Engineer: An exposed leucine on a target helix sits amid several of the nanobody's side chains. The target is an HD-GYP domain-containing protein from Deinococcus, possibly just one domain of it.

Target: MLSRQLLVWRGSRLAARRGAGFVREGHPQRVRDLALALGRAAGLGAAELAALEQAALLHDLGRCLLPPHADEKLHPQVGAELLLGQDLPPSTLAAVRHHHERWDGRGYPGGLRGEAIPPLARVLAVANLADHLAGFPPEVRAQRLAWERGLALDPQWVNLYLSVLGH

Starting nanobody: QVQLQESGGGLVQAGGSLRLSCAASGSSFILVWMGWYRQAPGKEREFVAAIFGSGGTIYADSVKGRFTISRDNAKNTVYLQMNSLKPEDTAVYYCAVSLREGVFRLYWGQGTQVTVSS

The two are predicted to dock like this:
Amino acid sequence: MLSRQLLVWRGSRLAARRGAGFVREGHPQRVRDLALALGRAAGLGAAELAALEQAALLHDLGRCLLPPHADEKLHPQVGAELLLGQDLPPSTLAAVRHHHERWDGRGYPGGLRGEAIPPLARVLAVANLADHLAGFPPEVRAQRLAWERGLALDPQWVNLYLSVLGH
Amino acid sequence: QVQLQESGGGLVQAGGSLRLSCAASGSSFILVWMGWYRQAPGKEREFVAAIFGSGGTIYADSVKGRFTISRDNAKNTVYLQMNSLKPEDTAVYYCAVSLREGVFRLYWGQGTQVTVSS
């Protein structure tokens, strides 16, 4: 019931209300497409791909409850908490909660480092940054993602992005 | 439908304490978010604190350590205990809730004034 409402929520309300350049119309759907392309290239199974799709569509849900200038660090936790009890895979909830963790441990909310970051959150972070860079030429976007390898982003997922989507 | 009744605001000296209450009433609903927001004259509304359906809490940095949010599930009531109040805390405080059905929508109270004199 709530899961269907959330799936229909494809970012349209957030894009309109958060039009200060942070969440653009179609952002959840484009992140989903990028994340699934990476997940398929990595050989993720059907259950993992379904969980990744849900996490990509829902990763900014928490912004709906926060005013425009609220601390940016709050929405991953708010979103994950709102999804509790919605019959979603634990890996989906973990990816939503941790999609702003950084590989170097300087992210939020947990400050998780490296492989302590939930697996689906790592691929989601790559797809999310790639979409925020969509206005740049592909080679500039690839260079920016490569710069984050081992810093913000999991090196293995960045390398996969560069090999299959970086053209 | 859900209706919210806030209470507990008032005038207090700096360093003092107030406890705000927000009682939710209406037909058949499950609360997944109960939050407090505030707006000072001439400023934008800002987030203060929230408690989730799970019992987890979050706070704005400006109030962390001074304010405590809690709830009484039997009464569908959320509380904001405000200690060590400062003149900067002067604002209209609003309660807002989100329901399990339609998590994208907030239902707002009418607000309660808090004034902290120096």

Numbering runs sequentially along each chain. What surrounds that leucine?

Analyst: It is the target's L65. The binder's W33 and L106 rest against it, and Y37 hydrogen-bonds to its backbone. All structures and binding effects here are computed, not measured.

Engineer: Every change is to the binder. S98 in CDR3 grazes the target's L65. Judge S98->N: does predicted binding drop?

Analyst: Yes, sharply, and no reliable pose emerges. A polar amide probably sits poorly beside leucine. The starting design remains the running best.

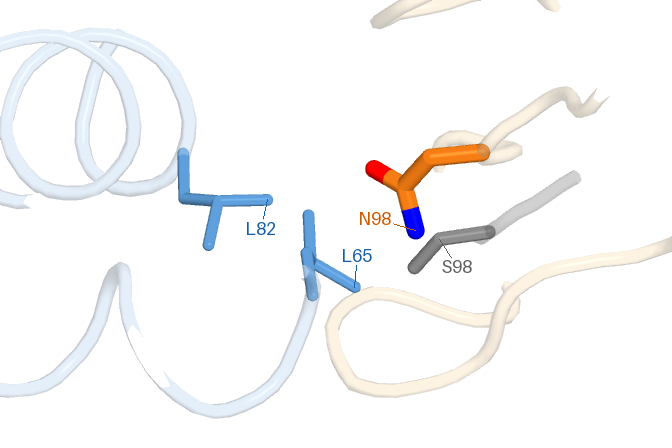
S98->N near the target's L65 and L82, with the old side chain gray, the new one orange and target residues blue. Dashes in these pictures mark polar contacts in a single prediction; a bond that most other predictions lack is treated as absent in the text.

Engineer: R100 in CDR3 brushes the target's G85 and Q86. How would you categorise R100->L?

Analyst: Affinity-reducing, in the prediction. The pose shifts and the leucine finds no lasting contact. This spot may prefer a long, positively charged side chain, so arginine stays.

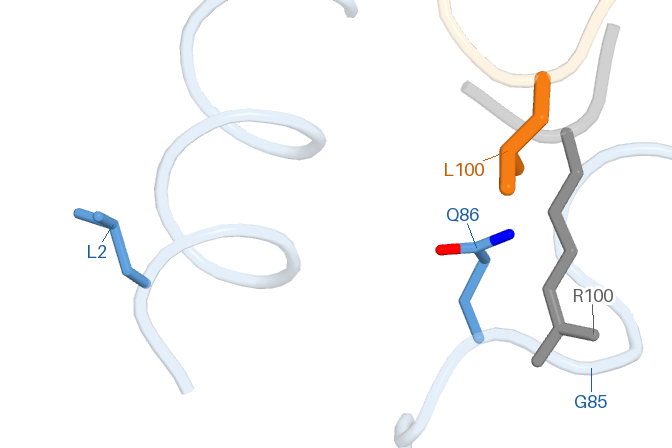
R100->L with the target's L2, G85 and Q86.

Engineer: F52 in CDR2 lies against the target's V78 and E81. Rank F52->L against the running best.

Analyst: The running best is predicted to bind far more strongly. The variant has no dependable placement, perhaps because leucine lacks the flat face that covers this helix.

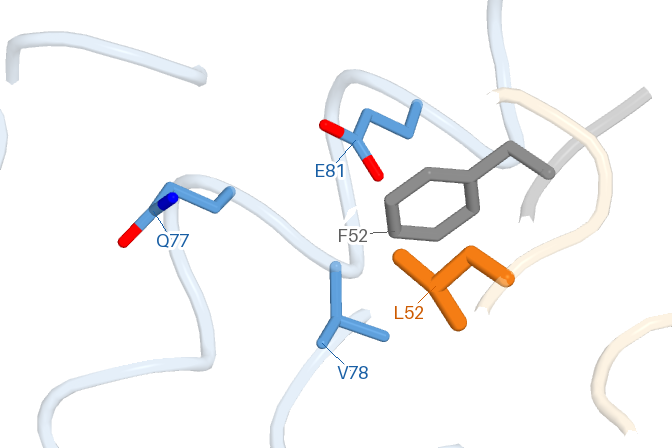
F52->L beside the target's Q77, V78 and E81.

Engineer: V32 in CDR1 only just reaches the target's L82. Does V32->A retain less affinity?

Analyst: Yes, much less is predicted, with no convincing pose. So faint a contact doesn't explain that; valine may support the loop's shape. It stays.

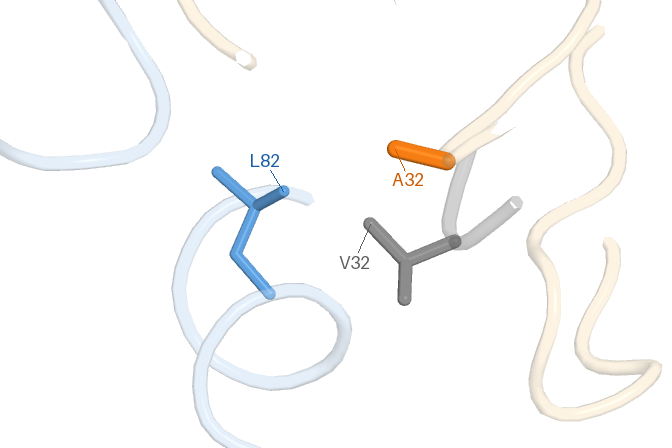
V32->A near the target's L82.

Engineer: In CDR3, S98 skims the target's L65 and E101 its M1. Does S98->W/E101->M cost us anything?

Analyst: Yes, modelled binding is lost, so neither is kept. W98 packs against L65, while M101 has no stable partner. The pose moves: the binder's W33 leaves L65 and V78 for P67, and Y37 transfers its hydrogen bond to the backbone of P68. Tryptophan's bulk may be responsible, but the changes can't be separated.

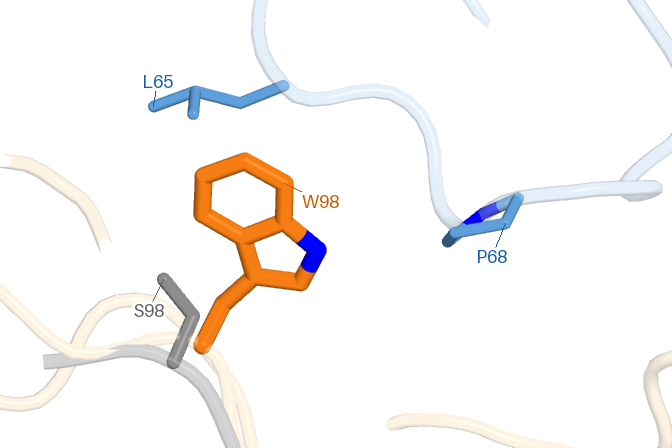
S98->W with the target's L65 and P68, the old binder laid onto the new pose.

Engineer: I58 in CDR2 leans on the target's Q77. Does binding fall with I58->A?

Analyst: Yes, steeply in the prediction, and the binder's placement becomes uncertain. A methyl group is probably too short to reach the helix, so isoleucine stays.

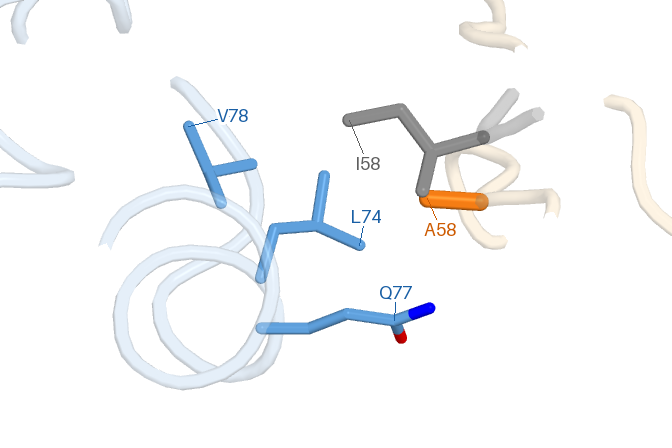
I58->A beside the target's L74, Q77 and V78.

Engineer: F104 in CDR3 packs against the target's W9, L61 and C64. Which category fits F104->L?

Analyst: Affinity-enhancing, as modelled, and it becomes the running best. The leucine keeps L61 and now meets L7, R10 and L14, while the binder's F52 adds Q77. A branched side chain seems to nestle against this helix better than a rigid ring.

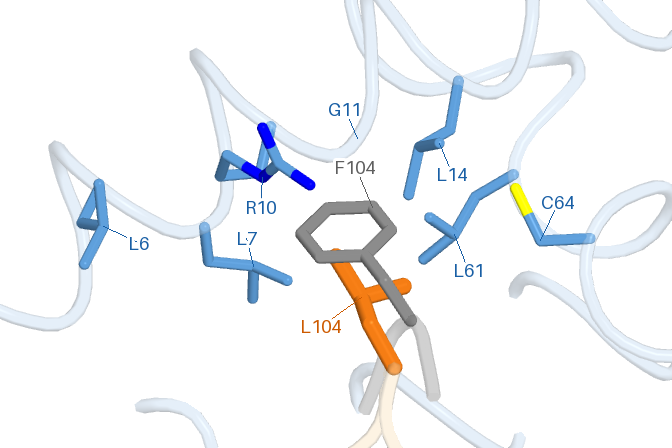
F104->L among the target's L6, L7, R10, G11, L14, L61 and C64.

Engineer: F52 now spans the target's Q77, V78 and E81. Which binds more strongly, F52->W or the running best?

Analyst: The running best, by a wide predicted margin. Tryptophan yields no trustworthy pose. With leucine also losing, the site appears to select for size and shape as well as hydrophobicity.

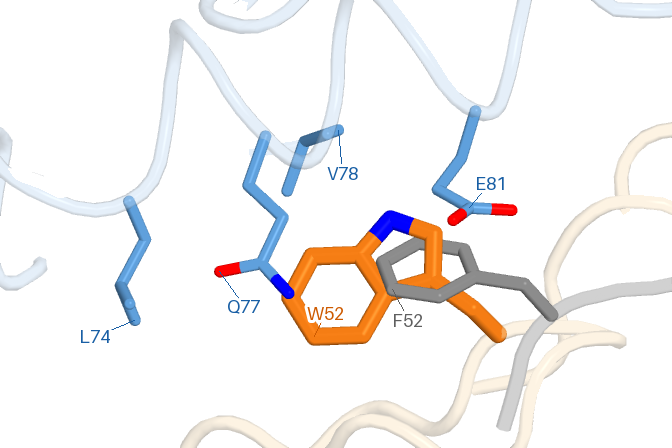
F52->W with the target's L74, Q77, V78 and E81.

Engineer: F52 holds those same contacts, and V103 in CDR3 lightly touches the target's L7, L65, L82 and Q86. Does F52->L/V103->T leave us less affinity?

Analyst: Yes, far less is expected, and the complex is unresolved. F52->L already did that alone, so this says little about threonine. Neither is carried forward.

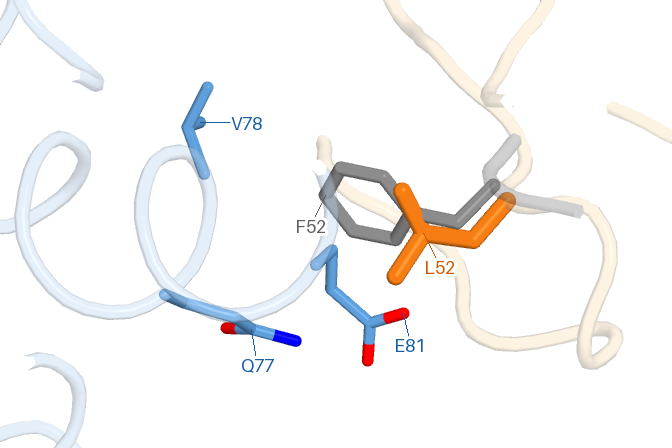
F52->L by the target's Q77, V78 and E81, the variant laid onto the earlier pose.

Engineer: I58 rests on the target's Q77, and L106 in CDR3 on its L65. Is there a cost to I58->S/L106->P?

Analyst: Yes, a large predicted one, with no credible pose, so both are dropped. Serine shortens position 58 as alanine did, and proline could distort CDR3. Either might be enough.

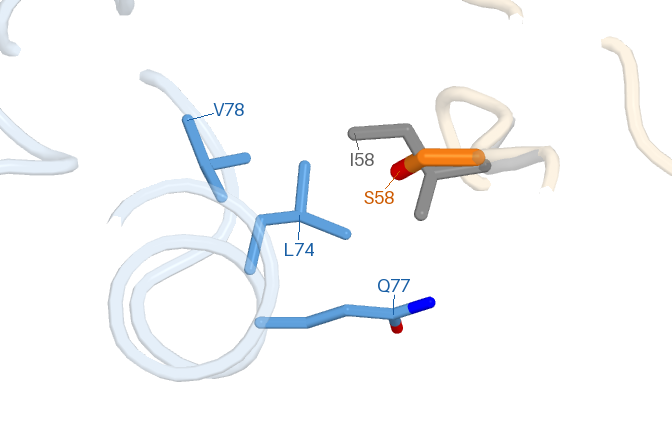
I58->S by the target's L74, Q77 and V78, the variant laid onto the earlier pose.

Engineer: W33 in CDR1 covers the target's L65 and V78, while G102 in CDR3 has no regular partner. Judge W33->F/G102->N: does binding drop?

Analyst: No, it is predicted to climb, and both join the running best. F33 keeps L65 but not V78, N102 brushes the target's Q5, and the binder's R100 loses a backbone hydrogen bond to Q86. The smaller ring may fit more comfortably, but the contacts don't explain the gain, and neither change can claim it alone.

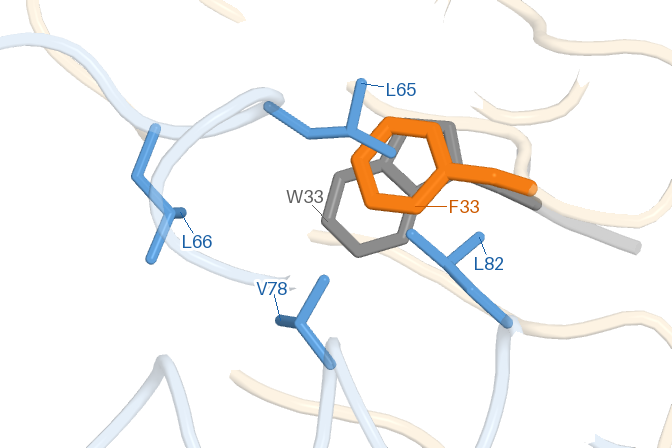
W33->F with the target's L65, L66, V78 and L82.

Engineer: G56 in CDR2 sits at the fringe of the target's E81. How do you class G56->N?

Analyst: Affinity-neutral in the prediction, so glycine stays. N56 hydrogen-bonds to E81. In CDR3, R100 regains its bond to Q86, E101 makes a backbone bond with the target's L2, and N102 packs there too. Exposed hydrogen bonds may merely replace those made with water.

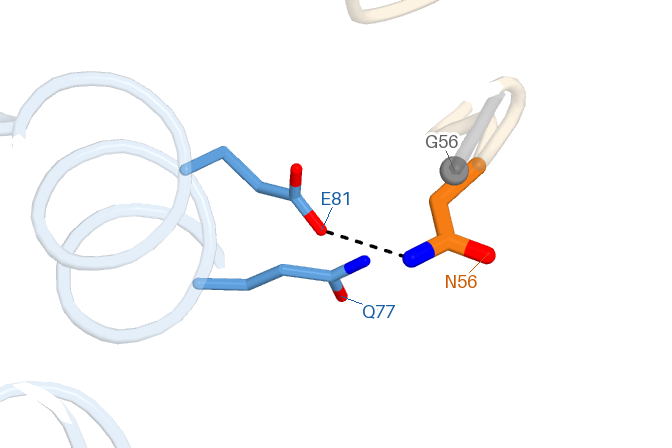
G56->N near the target's Q77 and E81.

Engineer: F33 sits against the target's L65. Where does F33->L rank?

Analyst: Below the running best for predicted binding, so phenylalanine stays. Leucine hardly reaches L65, suggesting that a ring's breadth is useful here.

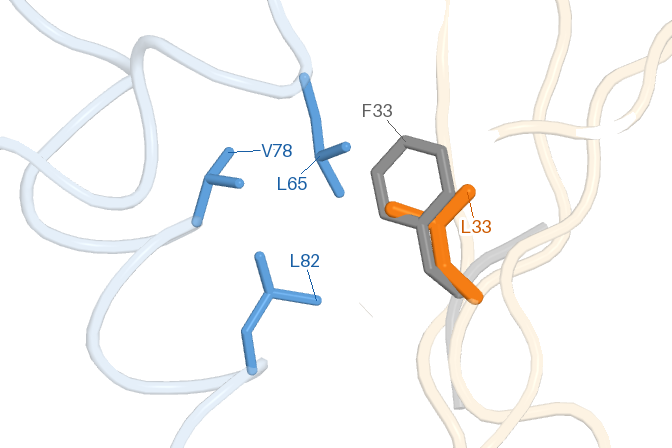
F33->L beside the target's L65, V78 and L82.

Engineer: S98 makes glancing contact with the target's L65 and L82. Does S98->V retain less affinity?

Analyst: No, it is predicted to hold more, and becomes the running best. Valine packs against both leucines. The binder's R100 recovers its backbone bond to Q86, V103 moves from L82 to Q86, L104 adds L2, and I58 lets go of Q77. A compact nonpolar group probably fills a gap for which asparagine is too polar and tryptophan may be too large.

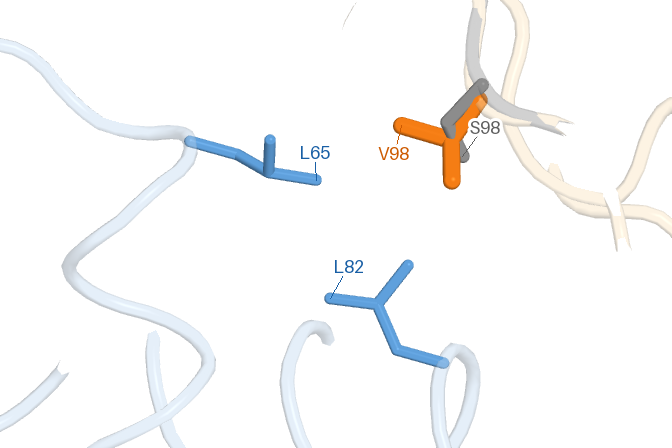
S98->V with the target's L65 and L82.

Engineer: F33 still packs against the target's L65, and E101 grazes its M1 and L2. Does F33->M/E101->D cost binding?

Analyst: Yes, a great deal as modelled, so neither is kept. The pose shifts, leaving M33 only skimming L65 and D101 skimming the target's S3. The binder's F47 loses L66, V103 loses Q86 and L104 loses L2, although I58, N102 and V103 pick up Q77, Q5 and L6 respectively. That fits a preference for a ring at 33, but aspartate may share the blame.

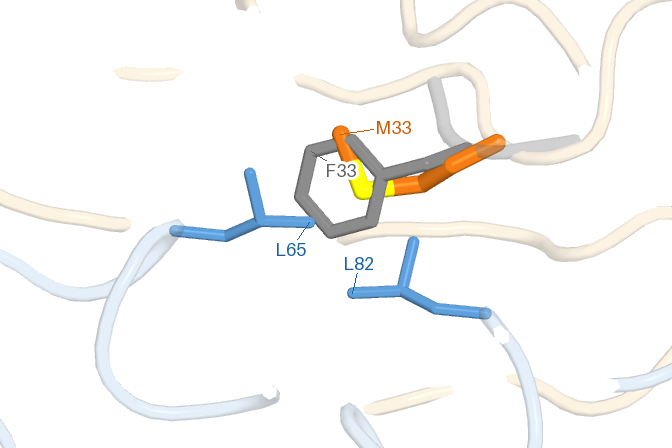
F33->M near the target's L65 and L82.

Engineer: F52 lies across the target's Q77, V78 and E81, and L104 against its L2, L7, R10, G11 and L14. Does binding decline with F52->Y/L104->V?

Analyst: Yes, the predicted drop is large, and no pose is well supported. Tyrosine's hydroxyl may crowd the helix, or valine may fall short of its patch; this step can't tell which. The running best stands.

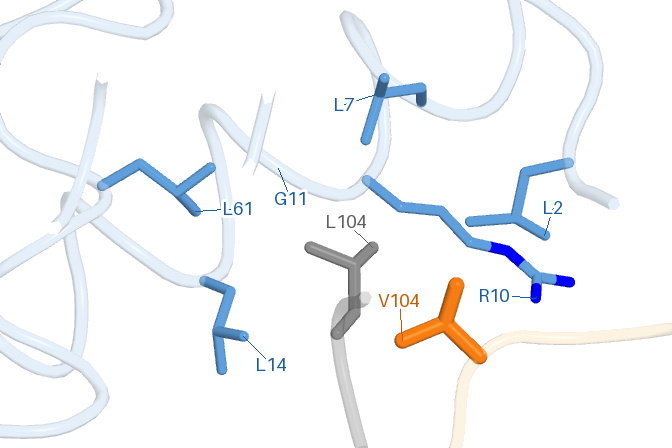
L104->V among the target's L2, L7, R10, G11, L14 and L61, the variant laid onto the earlier pose.

Engineer: R100 packs against the target's M1, and its backbone hydrogen-bonds to Q86. What category is R100->K?

Analyst: Affinity-neutral, by prediction, so arginine stays. Lysine gives up the M1 packing but keeps the backbone bond. Unlike leucine, it preserves length and charge, which may be what counts.

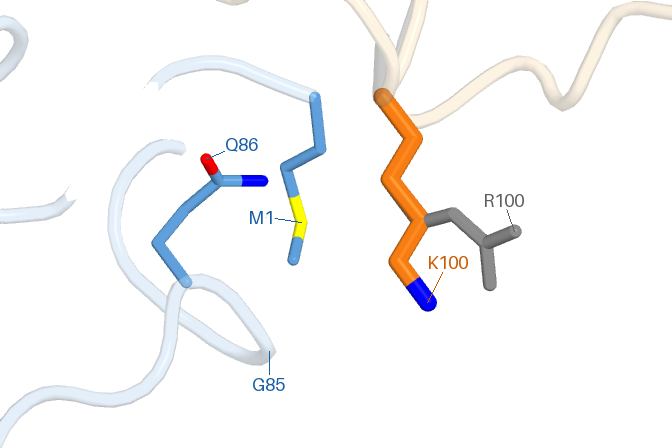
R100->K with the target's M1, G85 and Q86.

Engineer: Which design is best overall?

Analyst: The one carrying W33->F/S98->V/G102->N/F104->L. It is predicted to bind far better than the start, with a confidently modelled interface.

Final nanobody: QVQLQESGGGLVQAGGSLRLSCAASGSSFILVFMGWYRQAPGKEREFVAAIFGSGGTIYADSVKGRFTISRDNAKNTVYLQMNSLKPEDTAVYYCAVVLRENVLRLYWGQGTQVTVSS

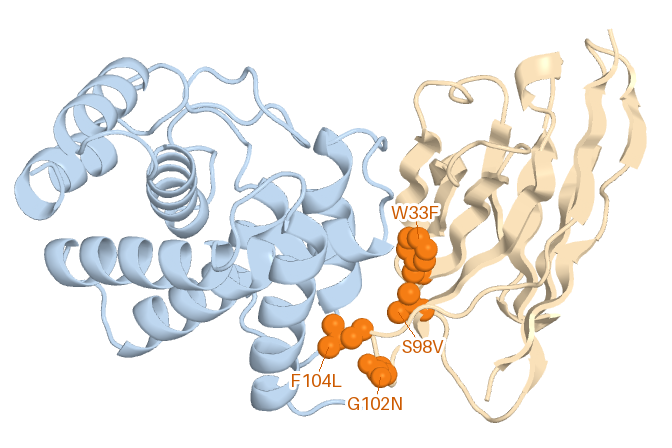
The final complex, with the target pale blue, the binder pale orange and side chains that differ from the start as orange spheres.

Engineer: So what does this target want from a binder?

Analyst: The predictions favor closely fitted nonpolar side chains. Around the target's L65, that means a ring at binder position 33, valine at 98 reaching to L82, and leucine at 106. Leucine at 104 suits the target's L7 to L14 stretch. The helix bearing the target's L74 to E81 favors phenylalanine at 52 and isoleucine's bulk at 58. Valine is preferred to alanine at 32, and arginine or lysine suits 100. The binder's Y37, F47 and S54 also hold the modelled interface, though no step varies them.

The predictions weigh against replacing F52, trimming 32 or 58, or putting asparagine at 98 or leucine at 33 or 100. An extra hydrogen bond at the rim, as at 56, brings no clear predicted gain.